# Side-chain swaps in a minibinder against the lectin-like protein At1g53070

The surface this binder covers on At1g53070, a lectin-like protein from Arabidopsis thaliana, combines an exposed strand edge, a hydrophobic patch and a rim of polar loops. The binder is a 66-residue miniprotein that lays its own strands across that surface. All structures and binding outcomes here are computed predictions, and none comes from an assay.

Target sequence: YKFKFDYFGNGTDPISFHGDAEYGPDTDGKSRSGAIALTRDNIPFSHGRAIFTTPITFKPNASALYPFKTSFTFSITPKTNPNQGHGLAFIVVPSNQNDAGSGLGYLSLLNRTNNGNPNNHLFAVEFDVFQDKSLGDMNDNHVGIDINSVDSVVSVKSGYWVMTRSGWLFKDLKLSSGDRYKAWIEYNNNYKVVSVTIGLAHLKKPNRPLIEAKFDLSKVIHEVMYTGFAGSMGRGVERHEIWDWTFQN

Starting binder: LKVEQIGEGAYQAKNPVIEVTVRQYEGAVKVAILDKATNVADLGYFVVKNEEQKEKIKEKALEIAA

The two are predicted to dock like this:
């Protein structure tokens, strides 16, 4: 299965919006930017989800999981100083209905009562710009892999690798810069590896992933799931925008 | 071996090569073994029924950093 959005705001887009998510206004407030906005500047502690409306078959049978690839361009643009927003995530969830997700550090995904429940069947990659020590966040600029909870099972500093004459160089990447970045998330079922790569939106994919995580996603993902994005503001105001999206499995 | 509590039900142990993180929930324990130089991780997710199972998994996981 495969889909591609070069931009958003076509009146026939198969995207369902939940909570505060909407087709993003341009900076002038009069026209659409071509992005999905996961949160709204004028709603305190805004949070929301945007979900591809077609359920996707992830498993040909109960014991196998299709390999999958997704990529998207995103930006996190602070509007207050100091910024105390939270961030956004790519999500794979069992339902396209959102009736239980909380804001803040829960990123519109989970809440205090269901965080970590084995029955959540949540896979996510979060791009987090706030250190929530009660959730065990490592810093205020990290990328994490979430399994059934929003406190990431693994989390690393945001950045990308560049090969130089002296070897690999790590380039820090500030998620809340307002710049457009691209993320690539891939699952290889032969090796049971999730790979997450981030980089500058106008440059080609870095050759080395930011994270490689050995985990059998068939233990979390159902045969049929929904995929999309979630985002949350904190006390500060920030925009969480998705500019394009490609998925295939 | 030095074990730090990094949050409620969250524990971490490190050596020069790896970082082991354990997170405990009511019905599950999550484990990550992160190679700090490469950001390659090995992840475990364990469904558990009681505090004894949680503590056993935590103890075995954190010993990996020893």
């Amino acid at each position: 299965y495969k889909f591609k959005f070069d931009y958003f705001g076509n009146g026939t887009d198969p995207i369902s919006f939940h909570g505060d998510a909407e087709y993003g206004p341009d900076t002038d407030g009069k026209s659409r930017s071509g992005a999905i906005a996961l949160t709204r500047d004028n709603i305190p502690f805004s949070h929301g989800r945007a979900i591809f409306t077609t359920p996707i078959t992830f498993k040909p049978n109960a014991s196998a999981l299709y390999p999958f690839k997704t990529s998207f361009t995103f930006s996190i643009t602070p509007k207050t100083n100091p910024n105390q927003g939270h961030g956004l995530a790519f999500i794979v969830v069992p339902s396209n209905q959102n009736d239980a997700g909380s804001g803040l550090g829960y990123l519109s995904l989970l809440n205090r009562t269901n965080n970590g429940n084995p029955n959540n069947h949540l896979f996510a990659v979060e791009f987090d710009v706030f250190q929530d020590k009660s959730l065990g966040d490592m810093n205020d600029n990290h990328v994490g892999i979430d399994i059934n909870s929003v406190d990431s099972v693994v989390s690393v500093k945001s950045g990308y690798w560049v090969m130089t004459r002296s070897g690999w160089l790590f380039k820090d990447l500030k998620l809340s810069s307002g710049d457009r970045y691209k993320a690539w998330i891939e699952y290889n079922n032969n090796y049971k590896v999730v790979s997450v790569t981030i980089g500058l939106a106008h440059l080609k994919k870095p050759n080395r992933p930011l994270i490689e995580a050995k985990f059998d996603l068939s233990k979390v993902i159902h045969e049929v799931m929904y995929t999309g994005f979630a985002g949350s503001m904190g006390r500060g105001v920030e925009r969480h925008e998705i500019w394009d999206w490609t998925f295939q499995n | 071996l030095k074990v730090e509590q990094i949050g409620e039900g969250a524990y971490q142990a490190k050596n020069p090569v790896i970082e082991v993180t354990v997170r405990q929930y009511e019905g599950a324990v999550k484990v990550a073994i992160l190679d700090k130089a490469t950001n390659v991780a090995d992840l475990g997710y364990f469904v558990v029924k009681n505090e004894e199972q949680k503590e056993k998994i935590k103890e075995k996981a954190l010993e990996i950093a020893a």

In the starting model, binder residues N39, A41 and L43 in strand 5 pair backbone to backbone with target E212 and K214. Binder A32, L34 and L43 cover the patch around target V153, V154 and V156, while binder R23, Y25 and K30 reach the loop carrying target S149 and D151.

Each design applies several swaps to the parent sequence, meaning the best binder so far. Swaps always refer to binder residues.

## G27Y + V40I + D42E

These swaps greatly boost predicted affinity for the target. Loop residue G27 only grazes target P118, whereas tyrosine rests against it, a common pairing for aromatic and proline rings. In strand 5, I40 and E42 remain marginal to target E212 and K214, and binder A41 shifts from target V154 to A213. The ring contact plausibly helps, but its share cannot be separated from the rest. All three swaps carry forward.

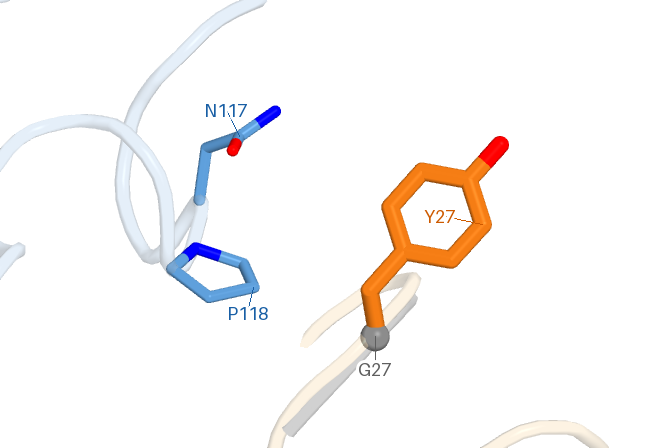
G27Y beside target N117 and P118, with the old side chain in gray, the new one in orange and target residues in blue. Dashes in these pictures mark polar contacts in a single prediction; the text goes by what most predictions agree on, which may be fewer bonds.

## K14R + E19V + K36P + A37E

Here the predicted binding is improved relative to the parent sequence. The contacts do not explain why: positions 14, 19 and 36 make no lasting contact before or after, and loop position 37 only brushes target W161 and R208. Proline might stiffen its loop, and valine generally suits a strand, so the benefit could lie in the binder's own fold. All four swaps are kept.

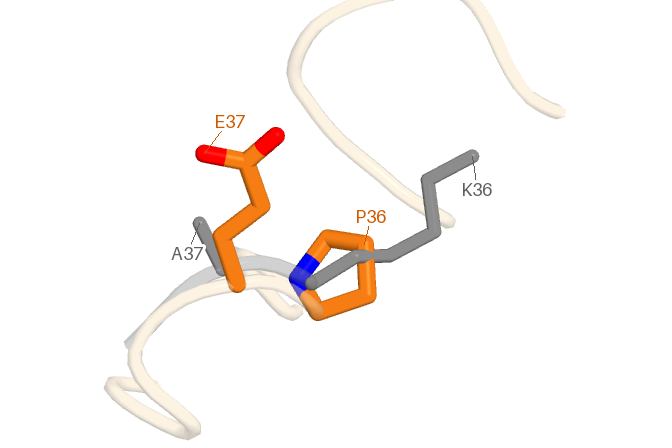
A37E and K36P, with no target residue near enough to draw.

## G7A + K30T + V47P

The computed consequence for complex formation is a gain. In strand 1, A7 now leans on target L135. In strand 4, T30 keeps contact with target V153 but gives up lysine's hydrogen bonds to I147, S149 and D151. P47 lets go of target P118, and binder R23 loses its salt bridge to target D151.

The design thus improves while shedding polar contacts, perhaps because they do not repay the cost of stripping water from a lysine. This becomes the parent sequence.

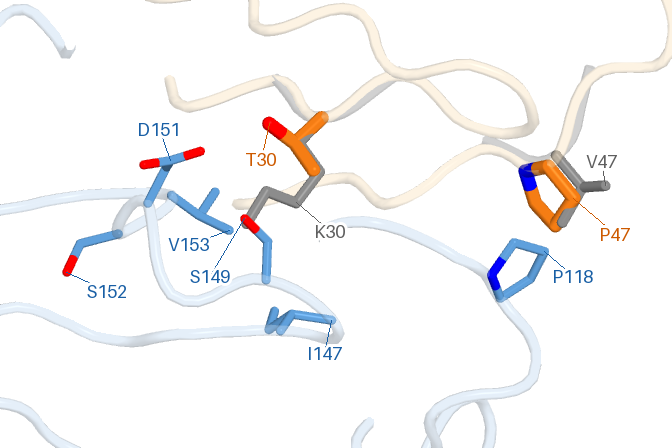
K30T and V47P with target P118, I147, S149, D151 and V153.

## A7T + R23K + A32M

Applied to the parent sequence, this set strongly disfavors modelled binding and is dropped. T7 and K23 both lose their predecessors' contacts with target L135. M32, in strand 4, touches target V154 but no longer V153, and binder Y25 pulls away from target G116 and S149. A long side chain where alanine fits closely may prop the interface open, though the other swaps could contribute.

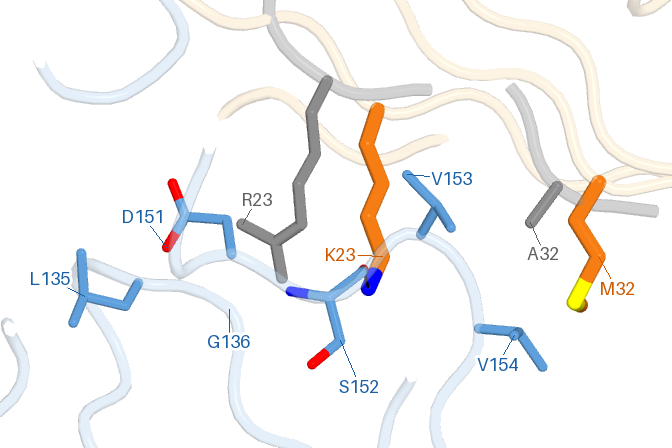
R23K and A32M among target L135, G136 and D151 through V154.

## Y27K + T30N + E37A

The predicted effect on binding is unfavorable, so the parent sequence stands. K27 still meets target P118, and A37 stays peripheral. N30 restores hydrogen bonds to target I147 and S149, and binder R23 regains its salt bridge with target D151. As with the original lysine at position 30, richer polar bonding here accompanies the poorer design.

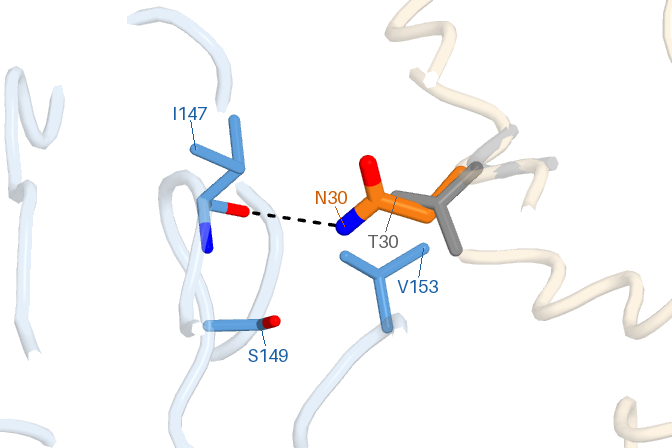
T30N next to target I147, S149 and V153.

## A7G + Y27K + E37A + E42D

Introducing these swaps keeps predicted affinity about level, and they are not adopted. G7 loses target L135, but its neighbors I6 and E8 form backbone hydrogen bonds with target G136 and S134, which may compensate. K27 stays on target P118, and positions 37 and 42 remain marginal. Because Y27K and E37A are tolerated here, T30N is the likeliest culprit in the previous design.

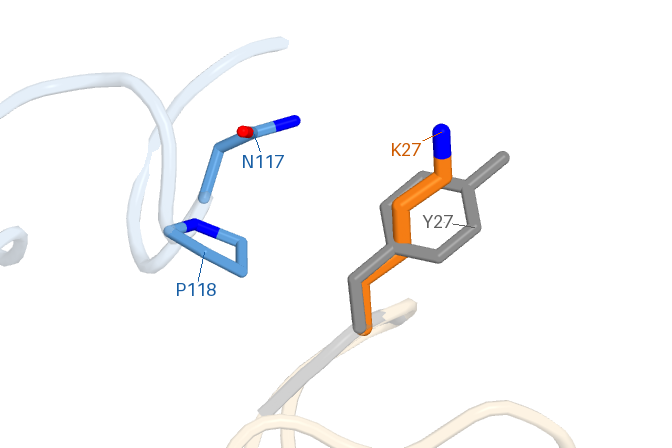
Y27K alongside target N117 and P118.

## R23Q + E42W + Y45A

This combination largely spares predicted affinity, without displacing the parent sequence. That is surprising, because Y45 in strand 5 spans target P118, I147, N148 and F215, while alanine retains only F215. Q23 trades a hydrogen bond to the target's L135 backbone for one to S152. New packing of W42 on target K214, and of binder A28 on target P118, may offset the losses, or Y45 may matter less than its reach suggests.

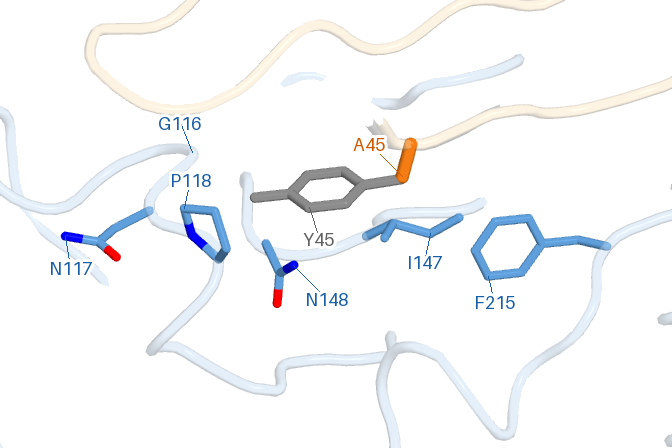
Y45A with target G116, P118, I147, N148 and F215.

## Y25R + N39K + Y45S

Predicted binding is sharply weakened relative to the parent sequence, and the set is discarded. In the parent, Y25 hydrogen-bonds to target S149 and D151, N39 engages target V156, L210 and E212, and Y45 covers the area around target I147. The variant has no reliable placement, so its contacts cannot be interpreted. Disturbing all these sites at once is probably too much.

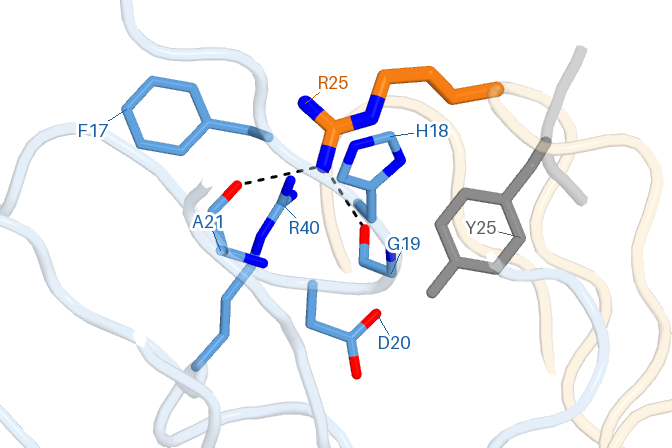
Y25R, with the old binder overlaid on the new pose, near target F17 through A21 and R40.

## Y25S + A32L + L43F

For complex formation, the model predicts a loss, so nothing is kept. S25, in strand 3, abandons tyrosine's contacts with the target loops. F43 adds target I145 and I147 to leucine's partners, yet L32 loses target V153 and binder L34 lifts off target V154 and V156. Extra bulk may spoil the sheet's fit, although removing Y25 could equally explain the result.

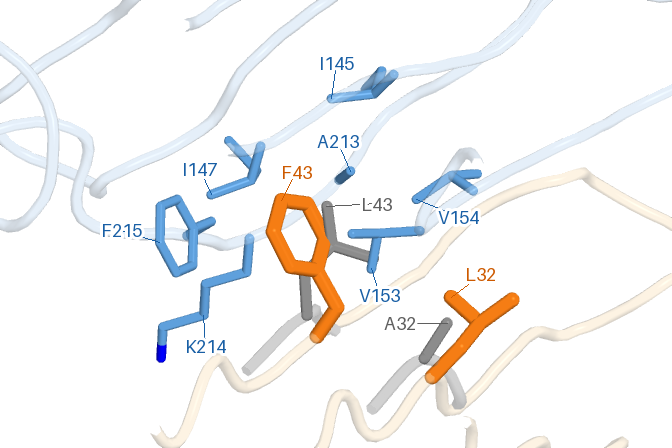
L43F and A32L against target I145, I147, V153, V154 and F215.

## N39I + A41H + E42D

On the parent sequence, these swaps heavily disfavor predicted binding and are rejected. The model finds no convincing way to seat this binder. N39 and A41 normally pair with the target's strand edge, with the alanine tucked against target A213. Histidine may not fit there, and isoleucine cannot reproduce asparagine's side-chain hydrogen bond to target L210. E42D, tolerated earlier, is a less likely cause.

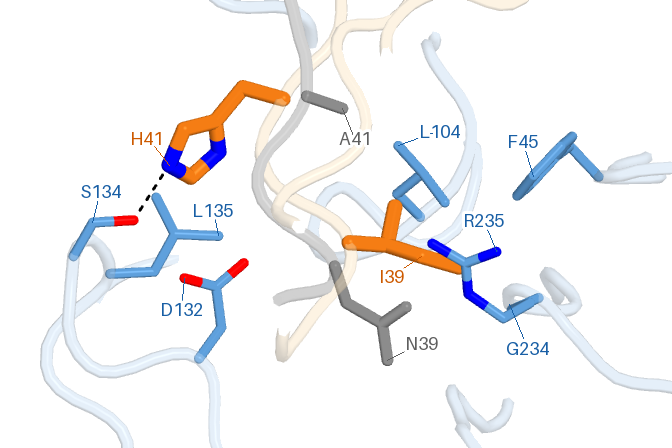
N39I and A41H, with the old binder superimposed on the new pose, near target F45, L104, L135 and R235.

## L34R + I40K + E42Y

The expected effect on binding is unfavorable, and the parent sequence stays. R34 in strand 4 holds target V154 but loses V156, and binder A32 slips off target V154. K40 and Y42 now lie against target E212 and K214, with no net benefit. One possibility is that replacing the strand-friendly isoleucine loosens the pairing strand, but the contacts do not settle it.

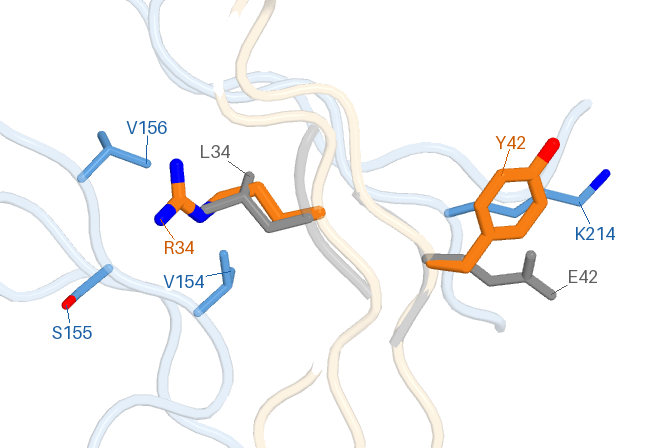
L34R and E42Y with target V154, S155, V156 and K214.

## A7G + Y27W + N50D

Introducing this trio leaves modelled affinity about where it is, and it is not carried forward. W27 extends beyond target P118 to N114, G116 and N117, G7 gives up target L135, and position 50 stays off the interface. The larger ring covers more of the loop without an evident payoff in this combination.

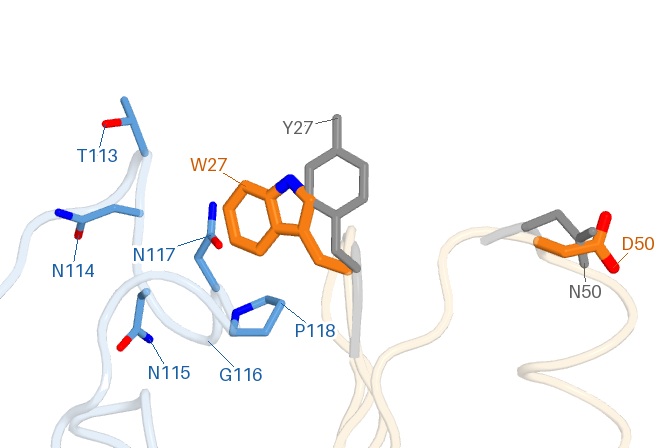
Y27W and N50D, with the target stretch from T113 to P118.

## R23L + V31M + L43I

These swaps compromise predicted affinity and are set aside. L23 sits against target D151 and V153 but cannot make arginine's hydrogen bond to the L135 backbone. M31 remains marginal, and I43 has the same partners as leucine. Binder A32 and L34, however, both lose target V154. Isoleucine's branch near the backbone may shift the sheet, or leucine may be a poor neighbor for the charged D151.

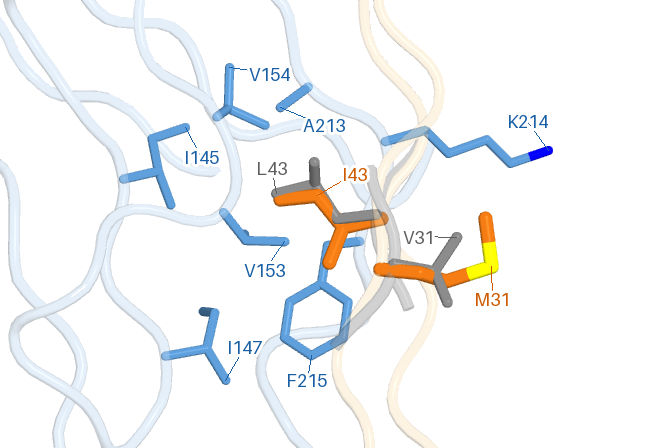
L43I and V31M near target I147, V153, V154, A213 and F215.

## I6Y + Y25F + Y27E + A32V

Computed binding is weakened relative to the parent sequence, which is retained. F25 still lies on target G116 and S149 but lacks the hydroxyl that bonds to S149 and D151. Y6 gains target G136, while binder A7 and R23 lose target L135. E27 and V32 keep their predecessors' partners. The missing hydroxyl is a reasonable suspect, though it is not tested alone.

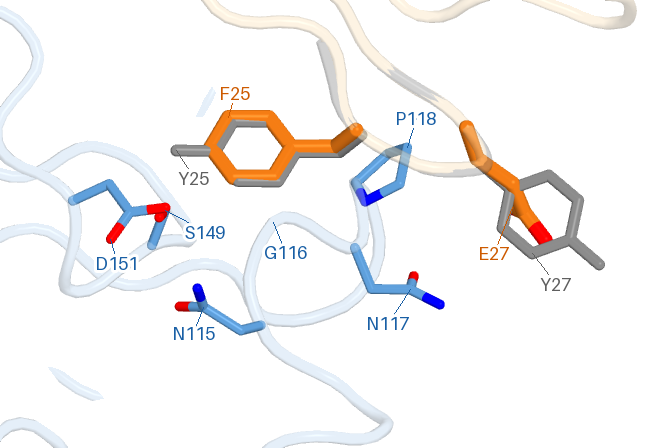
Y25F and Y27E beside target G116, P118, S149 and D151.

## Q24L + K56E + E63A

The prediction for complex formation is essentially no difference, so the parent sequence continues. Position 24 in strand 3 and positions 56 and 63 in the helix have no persistent target contact in either form. That probably explains why even a charge reversal is tolerated.

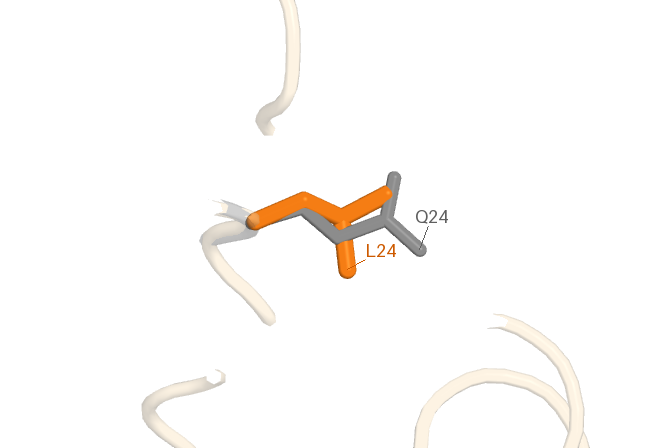
Q24L, with no target residue within drawing distance.

## Y27Q + L34Q + N50D

Applied to the parent sequence, this set is about neutral for predicted binding and is not taken up. Q27 maintains contact with target P118, and D50 stays clear of the target. Q34 loses target V156 but keeps V154 and adds a hydrogen bond to the S155 backbone. This end of the hydrophobic patch appears to accept a polar side chain with a nonpolar stem.

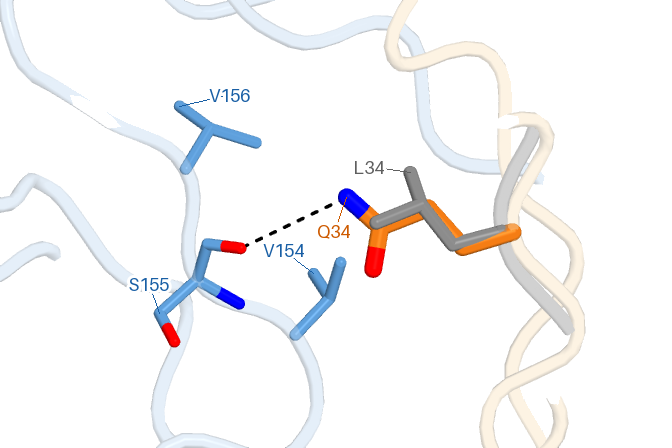
L34Q over target V154, S155 and V156.

## A7G + D35F + P36K + E63A

The modelled effect on binding is very unfavorable, and the swaps are dropped. No trustworthy bound arrangement emerges, although only A7 among these positions steadily touches the target in the parent. A7G and E63A both appear in neutral designs, and K36 is the starting residue. Suspicion therefore falls on D35F, alone or with the loss of proline, which may distort the turn into strand 5.

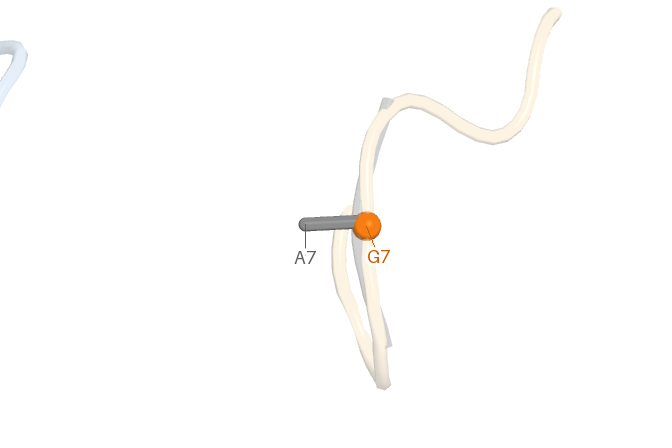
A7G, with the old binder laid over the new pose and no target residue close enough to show.

## A28V + L34F + Y45M

Introducing these swaps lowers predicted affinity substantially, so none is kept. M45 holds target F215 but leaves P118, I147 and N148 for K219 and V220. V28 stays marginal, and F34 retains leucine's partners. Elsewhere, binder Y27 loses target P118 and binder T30 loses target V153. Since a design with Y45A holds level, losing tyrosine seems an incomplete explanation; the new side chains may together push the sheet out of position.

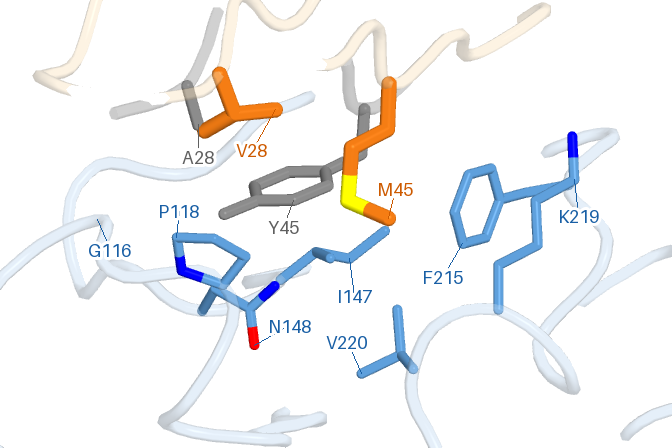
Y45M and A28V with target P118, I147, N148, F215, K219 and V220.

## K2E + Q24L + Y27K + L34R

These swaps spare predicted affinity, leaving the parent sequence in place. Positions 2 and 24 remain off the interface, K27 meets target P118, and R34 keeps target V154 without V156. With L34R tolerated here, the earlier loss for L34R + I40K + E42Y more likely reflects the strand 5 swaps or the combination.

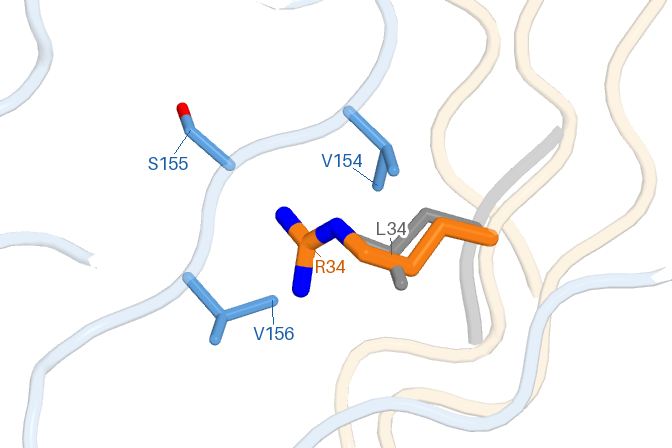
L34R beside target V154, S155 and V156.

## What this target wants from a binder

The best design is the one completed by G7A + K30T + V47P, which also carries G27Y + V40I + D42E and K14R + E19V + K36P + A37E. It is predicted to bind far better than the start, with a confidently modelled interface.

Final binder: LKVEQIAEGAYQARNPVIVVTVRQYEYAVTVAILDPETNIAELGYFPVKNEEQKEKIKEKALEIAA

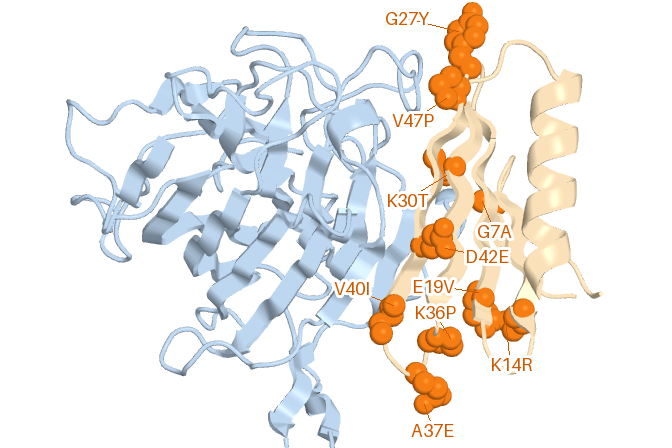
The final complex, with the target in pale blue, the binder in pale orange and side chains that differ from the start as orange spheres.

Because the swaps come in groups, preferences at single positions are inferences. The predictions favor a binder strand paired with target E212 and K214, carrying asparagine at 39, a small alanine at 41 and leucine at 43. Over target V153 and V154 they favor compact side chains, namely binder T30 and A32. At the polar rim they favor binder Y25, whose ring and hydroxyl both engage the target around S149.

Other binder positions look more flexible. Position 27 seems to want a side chain that reaches target P118, with tyrosine, tryptophan, lysine and glutamine all workable. Position 34 accepts leucine, glutamine or arginine against target V154. A7, R23 and Y45 all contact the target, yet each is replaced in a design that holds level.

The predictions argue against added bulk at binder positions 32 and 41, replacing Y25, N39 or L43, and putting an aromatic residue at 35. They also give little reason to chase extra hydrogen bonds from position 30. What they favor most consistently is a sheet that sits close against the hydrophobic patch with its strand pairing intact.